# Shaping a nanobody against a CheY-like receiver domain

How does a binder cover an oily patch that has charged groups in and around it? Nonpolar side chains favor burial, while charges need water or a partner. That is the problem posed by this site on a bacterial response regulator receiver domain (CheY-like). All structures and binding outcomes here come from computation, not laboratory measurement.

Target sequence: MRRKTMNILVIEDDEDKSKKIEEFISLEFPAANVQLAKSLNSGLKALIAGSEVLDIVLVDMSMPTYDISQQEPSGGAPESFAGRELLAQMRLRSINVPTIVVTMFDSFGETPKRVSLEQLIADLKSRYSPPFKGFVYYNSAQEGWRSALKQLIAESNALARK

Starting nanobody: QVQLQESGGGLVQPGGSLRLSCAASGSIFRDNIMGWYRQTPGNQRELVATILDDGFTFYADSLKGRFTISRENAENTVYLQMNSLKPEDTAIYYCKYLLLDDRFDLYDYWGQGTQVTVSS

Predicted structure:
Amino acid sequence: MRRKTMNILVIEDDEDKSKKIEEFISLEFPAANVQLAKSLNSGLKALIAGSEVLDIVLVDMSMPTYDISQQEPSGGAPESFAGRELLAQMRLRSINVPTIVVTMFDSFGETPKRVSLEQLIADLKSRYSPPFKGFVYYNSAQEGWRSALKQLIAESNALARK
Amino acid sequence: QVQLQESGGGLVQPGGSLRLSCAASGSIFRDNIMGWYRQTPGNQRELVATILDDGFTFYADSLKGRFTISRENAENTVYLQMNSLKPEDTAIYYCKYLLLDDRFDLYDYWGQGTQVTVSS
């Protein structure tokens, strides 16, 4: 049965970026139901709760482990590879919801082990497909991310499957 | 350890309503997911609805609009309001409590189930 309402989870802690992504979704997919999570922990929790009904996950690579209101010394520091950890956790649990990485950064990690975006994409593609579907480089000063994201969401939804 | 106590099941006529309740007790954590599943004889349990501790909800697509999940965090209780009931809604309804710990290990707990029968 073809779904009439698309369910999208956005895992993003940056307020400006998340608002722009939500605005984009409201314009291009007006019937979509959008959940926002602001950390690795809350994102994974939402993913588990919604794994049978979610159609798409949009996730940033860098985000805190816990929401600000849940700051704990043991896990509150930002994770440069939190999006990859999400993909790993999804794979461990056989959650195959198509997942698109939307990131503002062209490199990740700290010197000397810094990883370029190209290297990261290759790693994600080889190790986490599925659920990894693709990536979008986000720059608020440009419009290219909107077209790229629209295409990936449309491709993922056309393949539709639970 | 978490214990789940379900209530509110029973016999109802088609078109009727029921409200299920599930109270969680024991080692309760604030970061949890609660939900309802249902099962008919010879079939797997199927999702009805889940609700996050912040109140965000997910519903099985075919049940949206007739069923409403809600929760009362102060009482660690989840509810399922079932309206416009049909004979095909007849099933055992199970409460589920999910905990994701600091290591991202998932622990789940199930209630014993409550029978809902929709019959003329």
């Amino acid at each position: 049965m073809r779904r009439k309402t698309m369910n999208i989870l956005v895992i993003e802690d940056d307020e400006d970026k998340s608002k722009k992504i939500e605005e984009f979704i409201s314009l291009e997919f007006p019937a979509a139901n959008v959940q926002l999570a602001k950390s690795l922990n809350s994102g994974l929790k939402a993913l588990i709760a919604g794994s049978e009904v979610l159609d798409i996950v949009l996730v940033d690579m860098s985000m805190p482990t816990y929401d600000i209101s849940q700051q704990e010394p043991s896990g509150g520091a930002p994770e440069s590879f939190a999006g990859r950890e999400l993909l790993a956790q999804m794979r461990l649990r056989s959650i195959n919801v198509p997942t698109i990485v939307v990131t503002m950064f062209d490199s990740f990690g700290e010197t000397p082990k810094r990883v370029s975006l190209e290297q990261l994409i290759a790693d994600l593609k080889s190790r986490y497909s599925p659920p990894f579907k693709g990536f979008v480089y986000y720059n608020s000063a440009q419009e290219g991310w909107r077209s790229a994201l629209k295409q990936l969401i449309a491709e993922s939804n056309a393949l539709a499957r639970k | 350890q978490v214990q789940l106590q379900e209530s509110g099941g029973g016999l109802v006529q088609p078109g009727g309503s029921l409200r299920l309740s599930c109270a969680a007790s024991g080692s309760i954590f604030r970061d949890n997911i609660m939900g309802w599943y249902r099962q008919t004889p010879g079939n797997q349990r199927e999702l009805v609805a889940t609700i996050l501790d912040d109140g965000f909800t997910f519903y099985a697509d075919s049940l949206k609009g007739r069923f409403t999940i809600s929760r009362e965090n102060a009482e660690n209780t989840v509810y399922l309001q079932m309206n416009s009931l049909k004979p095909e809604d007849t099933a055992i309804y199970y409460c589920k409590y999910l905990l994701l710990d600091d290591r991202f290990d998932l622990y789940d707990y199930w209630g014993q189930g409550t029978q809902v029968t929709v019959s003329s």

Numbering runs sequentially along each chain, rather than by an antibody scheme. Replacements are always in the binder, and each mutant is compared with its parent sequence, the best design so far.

The starting binder lies across a target helix bearing Lys45, Ile48 and Ala49. Its CDR1 and CDR2 loops flank the lysine, while CDR3 reaches toward target Leu40, Leu44 and Arg93.

## Both sides of the helix

Q: Binder Phe58 rests on target Ala49, Gly50, Val53 and Leu54, and binder Leu106 on target Ile48. Does Phe58Ser + Leu106Tyr make a better or a worse binder?

A: A far worse one, by prediction. No reliable pose emerges. Serine probably leaves the nonpolar patch uncovered, though the larger tyrosine may also fit poorly.

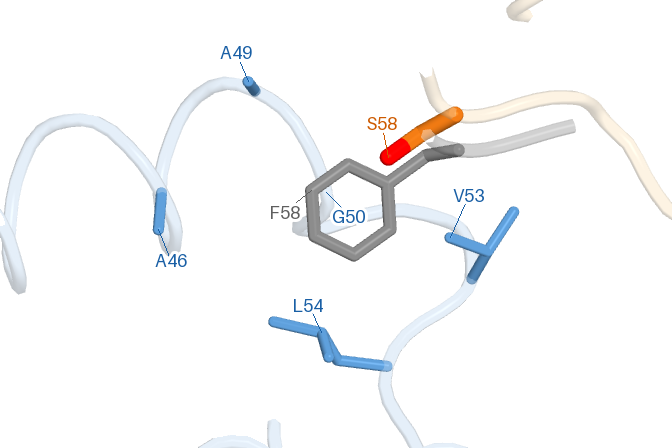
Phe58Ser near target Ala49, Gly50, Val53 and Leu54, with the old side chain gray, the new one orange and target residues blue. Each close-up shows one of several predicted models, with close polar atoms joined by dashes; the text follows the consensus of the predictions, so the two can differ.

Q: Binder Leu52 lies against target Lys45, Ala46 and Ala49, Tyr59 grazes target Val53, and Leu106 meets target Ile48. Does Leu52Arg + Tyr59Asn + Leu106Gly weaken or strengthen the association?

A: It greatly weakens the predicted association, leaving the binder's placement uncertain. Arginine may be repelled by target Lys45, and glycine offers no side chain to cover target Ile48.

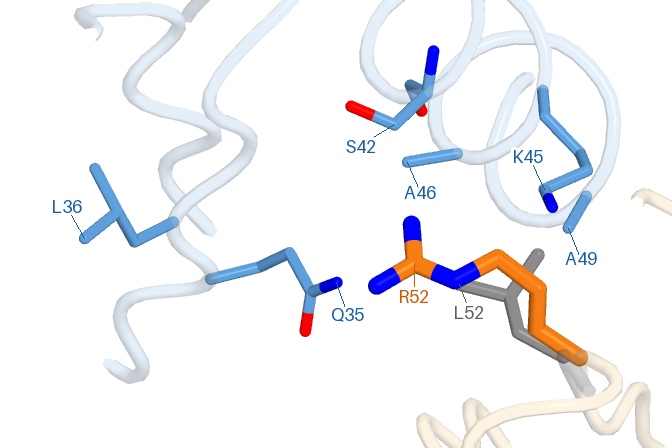
Leu52Arg, laid onto the parent's pose, near target Lys45, Ala46 and Ala49.

## CDR1, CDR2 and the neighboring strand

Q: Binder Asp31 forms a salt bridge with target Lys45, Asn32 has no lasting contact, and Phe56 leans on target Gln35. Is Asp31Phe + Asn32Tyr + Phe56Ser worse at binding than the parent sequence?

A: Yes, it is predicted to be worse. Phe31 settles on target Tyr66, Tyr32 finds no steady partner, and Ser56 only brushes target Gln35. Binder Thr57 and Phe58 pick up that glutamine, but binder Asp54 nears the like-charged target Asp67. The lost salt bridge and this repulsion may outweigh the gains.

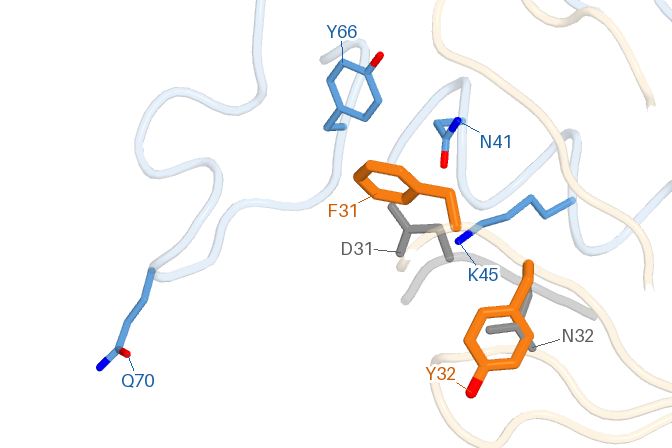
Asp31Phe + Asn32Tyr with target Asn41, Lys45, Tyr66 and Gln70.

Q: Binder Phe56 sits against target Gln35, and Tyr59 skims target Val53. Does Phe56Ile + Tyr59His compromise binding?

A: No, it strengthens predicted binding, and this mutant becomes the parent sequence. Ile56 lightly touches target Gln35 and Leu36, and His59 still skims target Val53. Such faint contacts do not explain the gain.

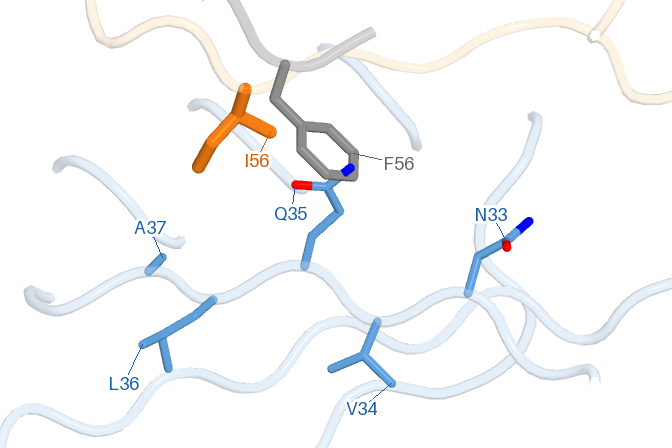
Phe56Ile beside target Asn33, Gln35 and Leu36.

Q: Binder Leu52 covers target Lys45, Ala46 and Ala49, while Ile56 brushes target Gln35 and Leu36. Is Leu52Lys + Ile56Phe an improvement or a regression?

A: A large predicted regression, with no trustworthy pose. The starting binder docks with Phe56, so suspicion falls on Lys52, which would put a long, positive side chain beside target Lys45.

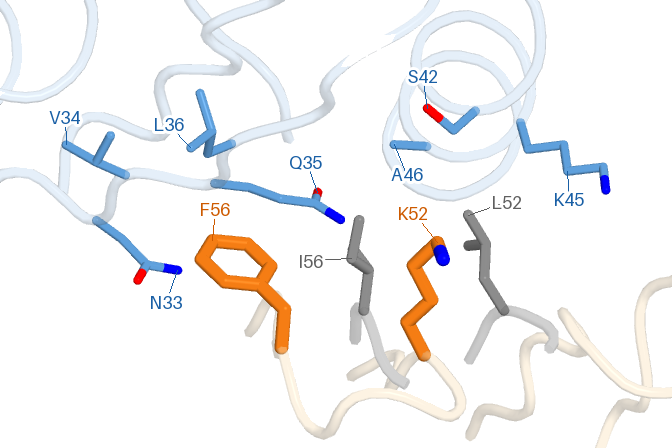
Leu52Lys + Ile56Phe with target Gln35, Leu36, Lys45 and Ala46.

Q: Binder Leu52 occupies that same spot on the helix, and Asp53 pairs with target Lys45. Does Leu52Phe + Asp53Phe give a better or a worse binder?

A: A much worse one in the model, again without a settled pose. Neither replacement adds a positive charge, so crowding by the rings is a plausible cause, perhaps compounded by the missing salt bridge.

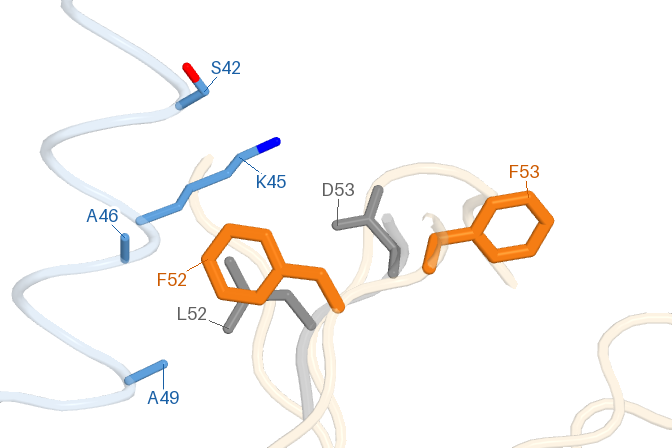
Leu52Phe + Asp53Phe near target Ser42, Lys45, Ala46 and Ala49.

## The charged rim

Q: Binder Leu99 makes no steady contact, and Asp102 just reaches target Tyr66. Does Leu99Ile + Asp102Arg weaken or strengthen the association?

A: It strengthens the modelled association, and both replacements enter the parent sequence. Arg102 lies against target Tyr66 and forms a salt bridge with target Glu72, while binder Phe58 gains contact with target Gln35. Ile99 remains uninvolved, so the longer, positive side chain at 102 is the likelier contributor.

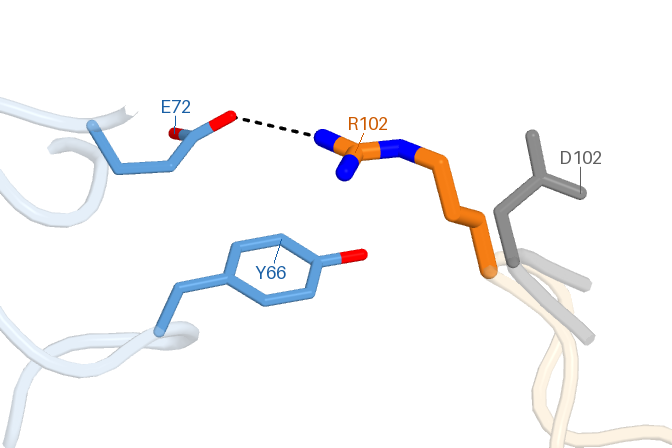
Asp102Arg with target Tyr66 and Glu72.

Q: Binder Asp31 presses on and pairs with target Lys45, His59 grazes target Val53, and Arg102 engages target Tyr66 and Glu72. Is Asp31Glu + His59Ile + Arg102Met worse at binding than the parent?

A: Yes, the prediction is worse. Glu31 keeps the salt bridge but not the packing, Ile59 stays peripheral, and binder Phe58 leaves target Gln35. Met102 makes a backbone hydrogen bond with target Tyr66 but cannot pair with target Glu72, probably part of the cost.

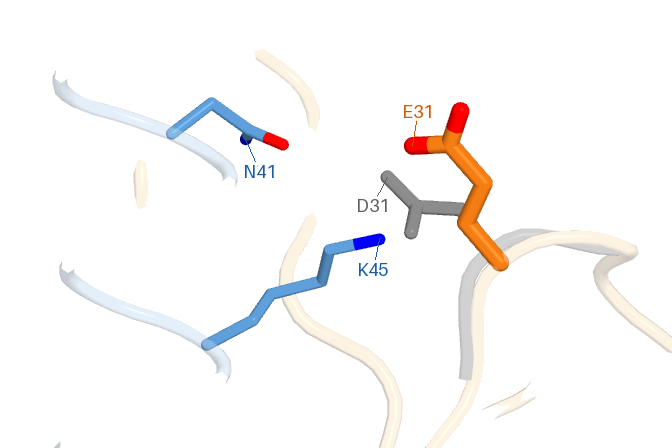
Asp31Glu beside target Asn41 and Lys45.

Q: Binder Arg30 has no steady partner, and Asp53 bridges to target Lys45. Does Arg30Ser + Asp53Ser compromise binding?

A: No, predicted binding is intact, and the parent stays. Neither serine holds a contact. The bridge from position 53 seems dispensable here, perhaps because binder Asp31 is still available to the lysine.

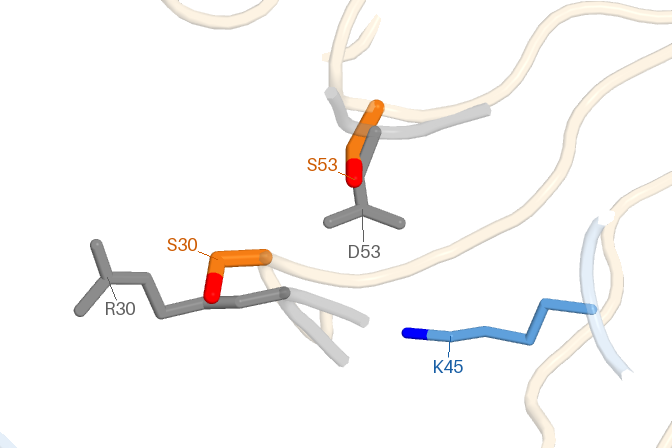
Arg30Ser + Asp53Ser with target Lys45.

Q: Binder Ile56 now rests on target Gln35, and Arg102 meets target Tyr66 and Glu72. Is Ile56Arg + Arg102Lys an improvement or a regression?

A: Neither; it is computed to perform on par and is not kept. Arg56 hydrogen-bonds to target Gln35 and the Leu36 backbone, and packs against target Gln35 and Ala46. Lys102 retains the salt bridge but loses the tyrosine packing. Gains and losses may cancel, or positive charge may be what matters most at 102.

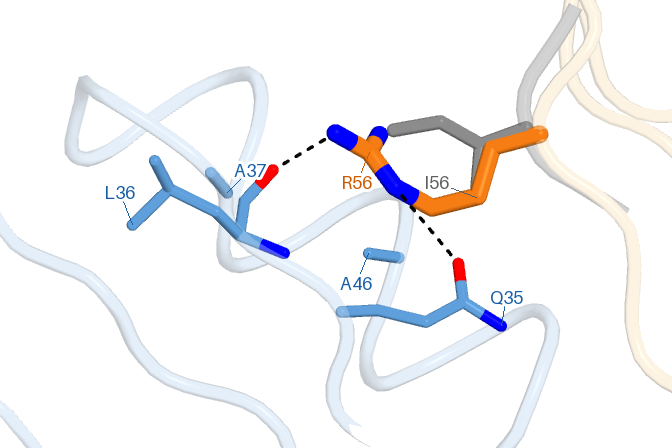
Ile56Arg with target Gln35, Leu36 and Ala46.

## The helix face and its margins

Q: Binder Leu52 contacts target Lys45, Ala46 and Ala49, and Thr57 brushes target Gln35. Binder Phe58 spans target Gln35, Ala46, Ala49, Gly50, Val53 and Leu54. Does Leu52Thr + Thr57Ile + Phe58Trp make a better or a worse binder?

A: A better one, by prediction, and it becomes the parent sequence. Trp58 extends to target Asn7 and Leu9 and hydrogen-bonds to the target Ala46 backbone. Thr52 packs only on target Lys45, and Ile57 grazes target Asn33 and Gln35. Binder Asp53 and Ile56 add packing on the helix, while binder Leu100 leaves target Ile48. Tryptophan's broad ring and hydrogen-bond donor plausibly help, although no mutant tests it alone.

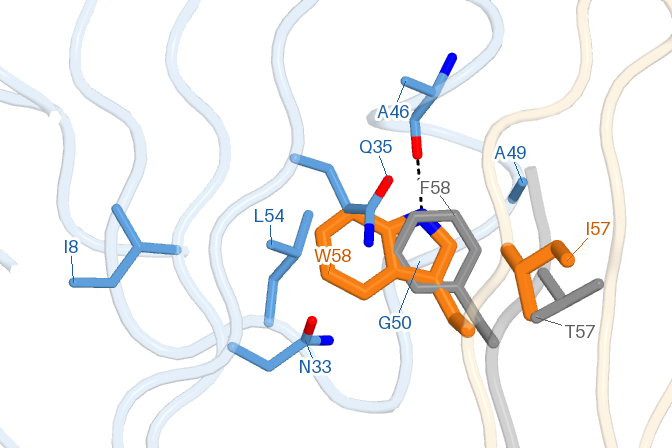
Thr57Ile + Phe58Trp with target Gln35, Ala46, Ala49, Gly50 and Leu54.

Q: Binder Thr52 touches target Lys45, Leu98 skims target Ile48, and Leu106 lies on target Ile48 and Arg93. Does Thr52Lys + Leu98Val + Leu106Phe weaken or strengthen the association?

A: It sharply weakens the predicted association, and no dependable pose remains. Lysine at 52 is again suspect, though the CDR3 replacements may also disturb the fit around target Ile48.

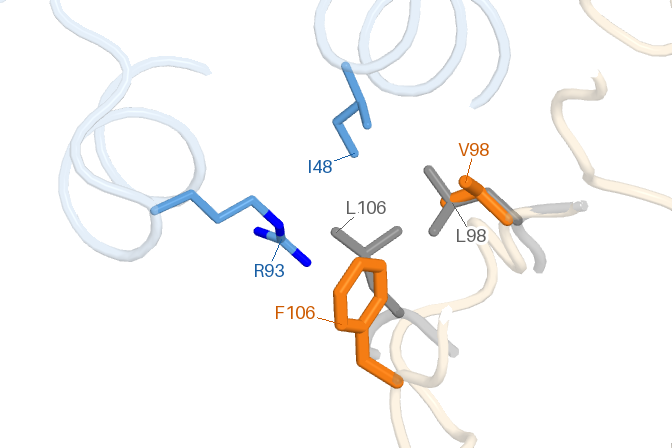
Leu98Val + Leu106Phe, laid onto the parent's pose, near target Ile48 and Arg93.

Q: Binder Asp31 and Asp53 both pack against target Lys45 and form salt bridges with it. Is Asp31His + Asp53Trp worse at binding than the parent?

A: Yes, it is expected to be worse. His31 makes a backbone hydrogen bond with the lysine, and Trp53 has no lasting contact. Binder Leu100 regains target Ile48, but binder Arg30, Thr52 and Leu106 lose their holds on target Gln71, Lys45 and Arg93, respectively. Removing both acids appears costlier than removing Asp53 while keeping Asp31.

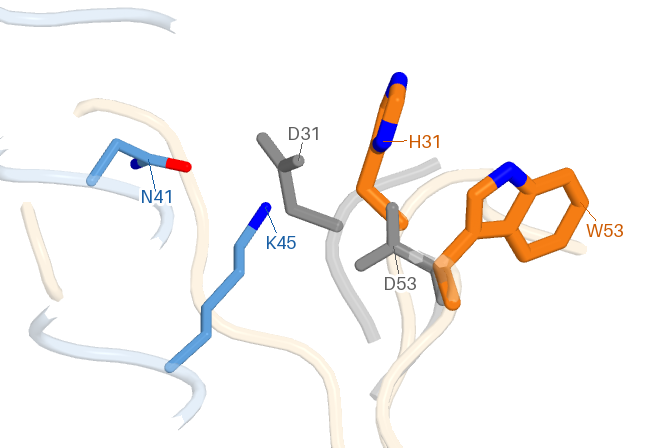
Asp31His + Asp53Trp near target Asn41 and Lys45.

Q: Binder Ile33 covers target Lys45, Ile48 and Ala49, Trp58 fills the patch by target Gly50 and Leu54, and Leu106 meets target Ile48 and Arg93. Does Ile33Asp + Trp58Glu + Leu106Gln compromise binding?

A: Yes, predicted binding is severely compromised, and the binder adopts a different pose. Asp33 pairs with target Arg93, Glu58 only grazes target Ile48, and Gln106 holds nothing steadily. Burying these polar groups on the original nonpolar surface is probably too costly.

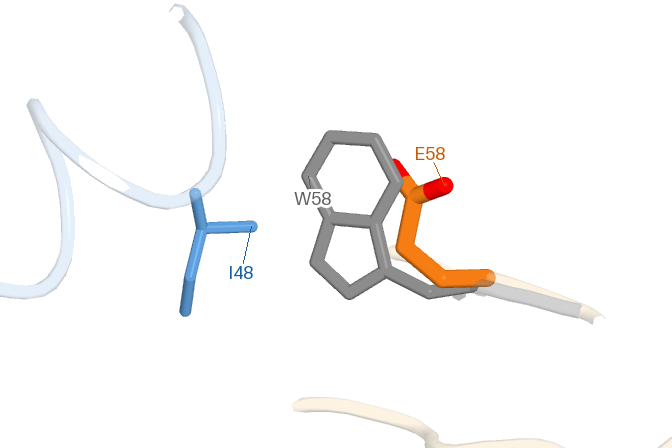
Trp58Glu near target Ile48, with the old binder laid onto the new pose.

Q: Binder Ile56 rests on target Gln35 and Ala46, and His59 brushes target Val53. Is Ile56Val + His59Phe an improvement or a regression?

A: Neither; predicted binding is comparable, so the parent stays. Both new residues keep the old contacts, suggesting some tolerance here. Binder Arg30 loses its hydrogen bond to target Gln71, and binder Asp31 its packing on target Lys45, with little apparent cost.

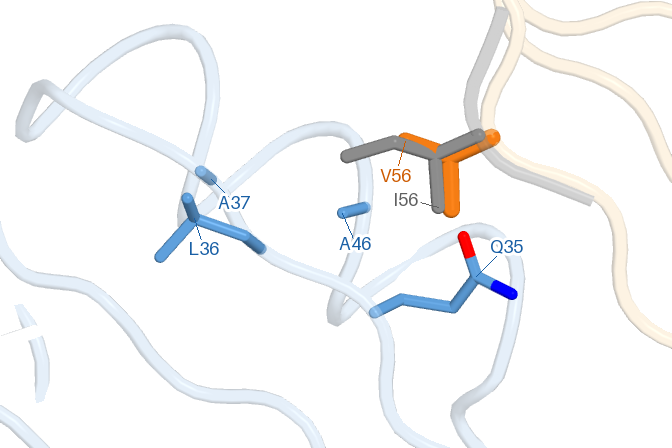
Ile56Val with target Gln35, Leu36 and Ala46.

## The whole interface

The best design carries Leu52Thr + Phe56Ile + Thr57Ile + Phe58Trp + Tyr59His + Leu99Ile + Asp102Arg. It is predicted to bind far better than the start, with a confidently modelled interface.

Final sequence: QVQLQESGGGLVQPGGSLRLSCAASGSIFRDNIMGWYRQTPGNQRELVATITDDGIIWHADSLKGRFTISRENAENTVYLQMNSLKPEDTAIYYCKYLILDRRFDLYDYWGQGTQVTVSS

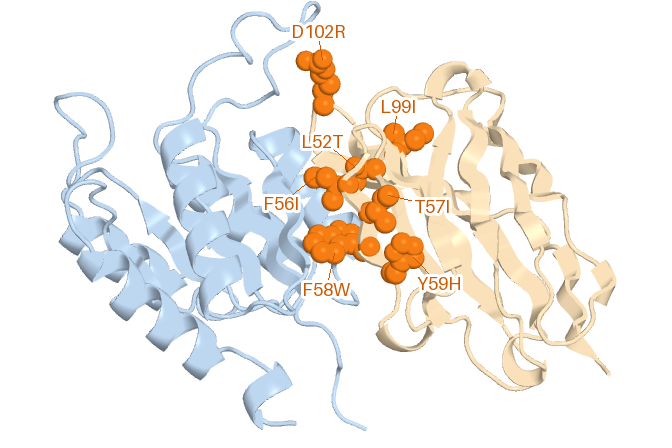
The final complex, with the target pale blue, the binder pale orange and side chains that differ from the start as orange spheres.

## What this target wants

The predictions favor a nonpolar center, with a large aromatic at binder position 58 over target Ala49, Gly50, Val53 and Leu54. Binder Ile33 and Leu106 cover target Ile48, while binder Leu100 and Phe104, never varied, lie on target Leu44. Every mutant altering Leu106 fares far worse in the model, but each also alters position 52 or 58.

Around that center, the predictions favor matched charges: an acid facing target Lys45, preferably binder Asp31, and arginine or lysine at binder position 102 facing target Glu72. Binder position 52 suits a modest, uncharged side chain such as threonine or leucine, while positions 56 and 59 allow more variety.

They disfavor positive or bulky aromatic residues at 52, polar replacements in the nonpolar center, and removing both Asp31 and Asp53. Because every mutant combines replacements, each of these preferences remains an inference.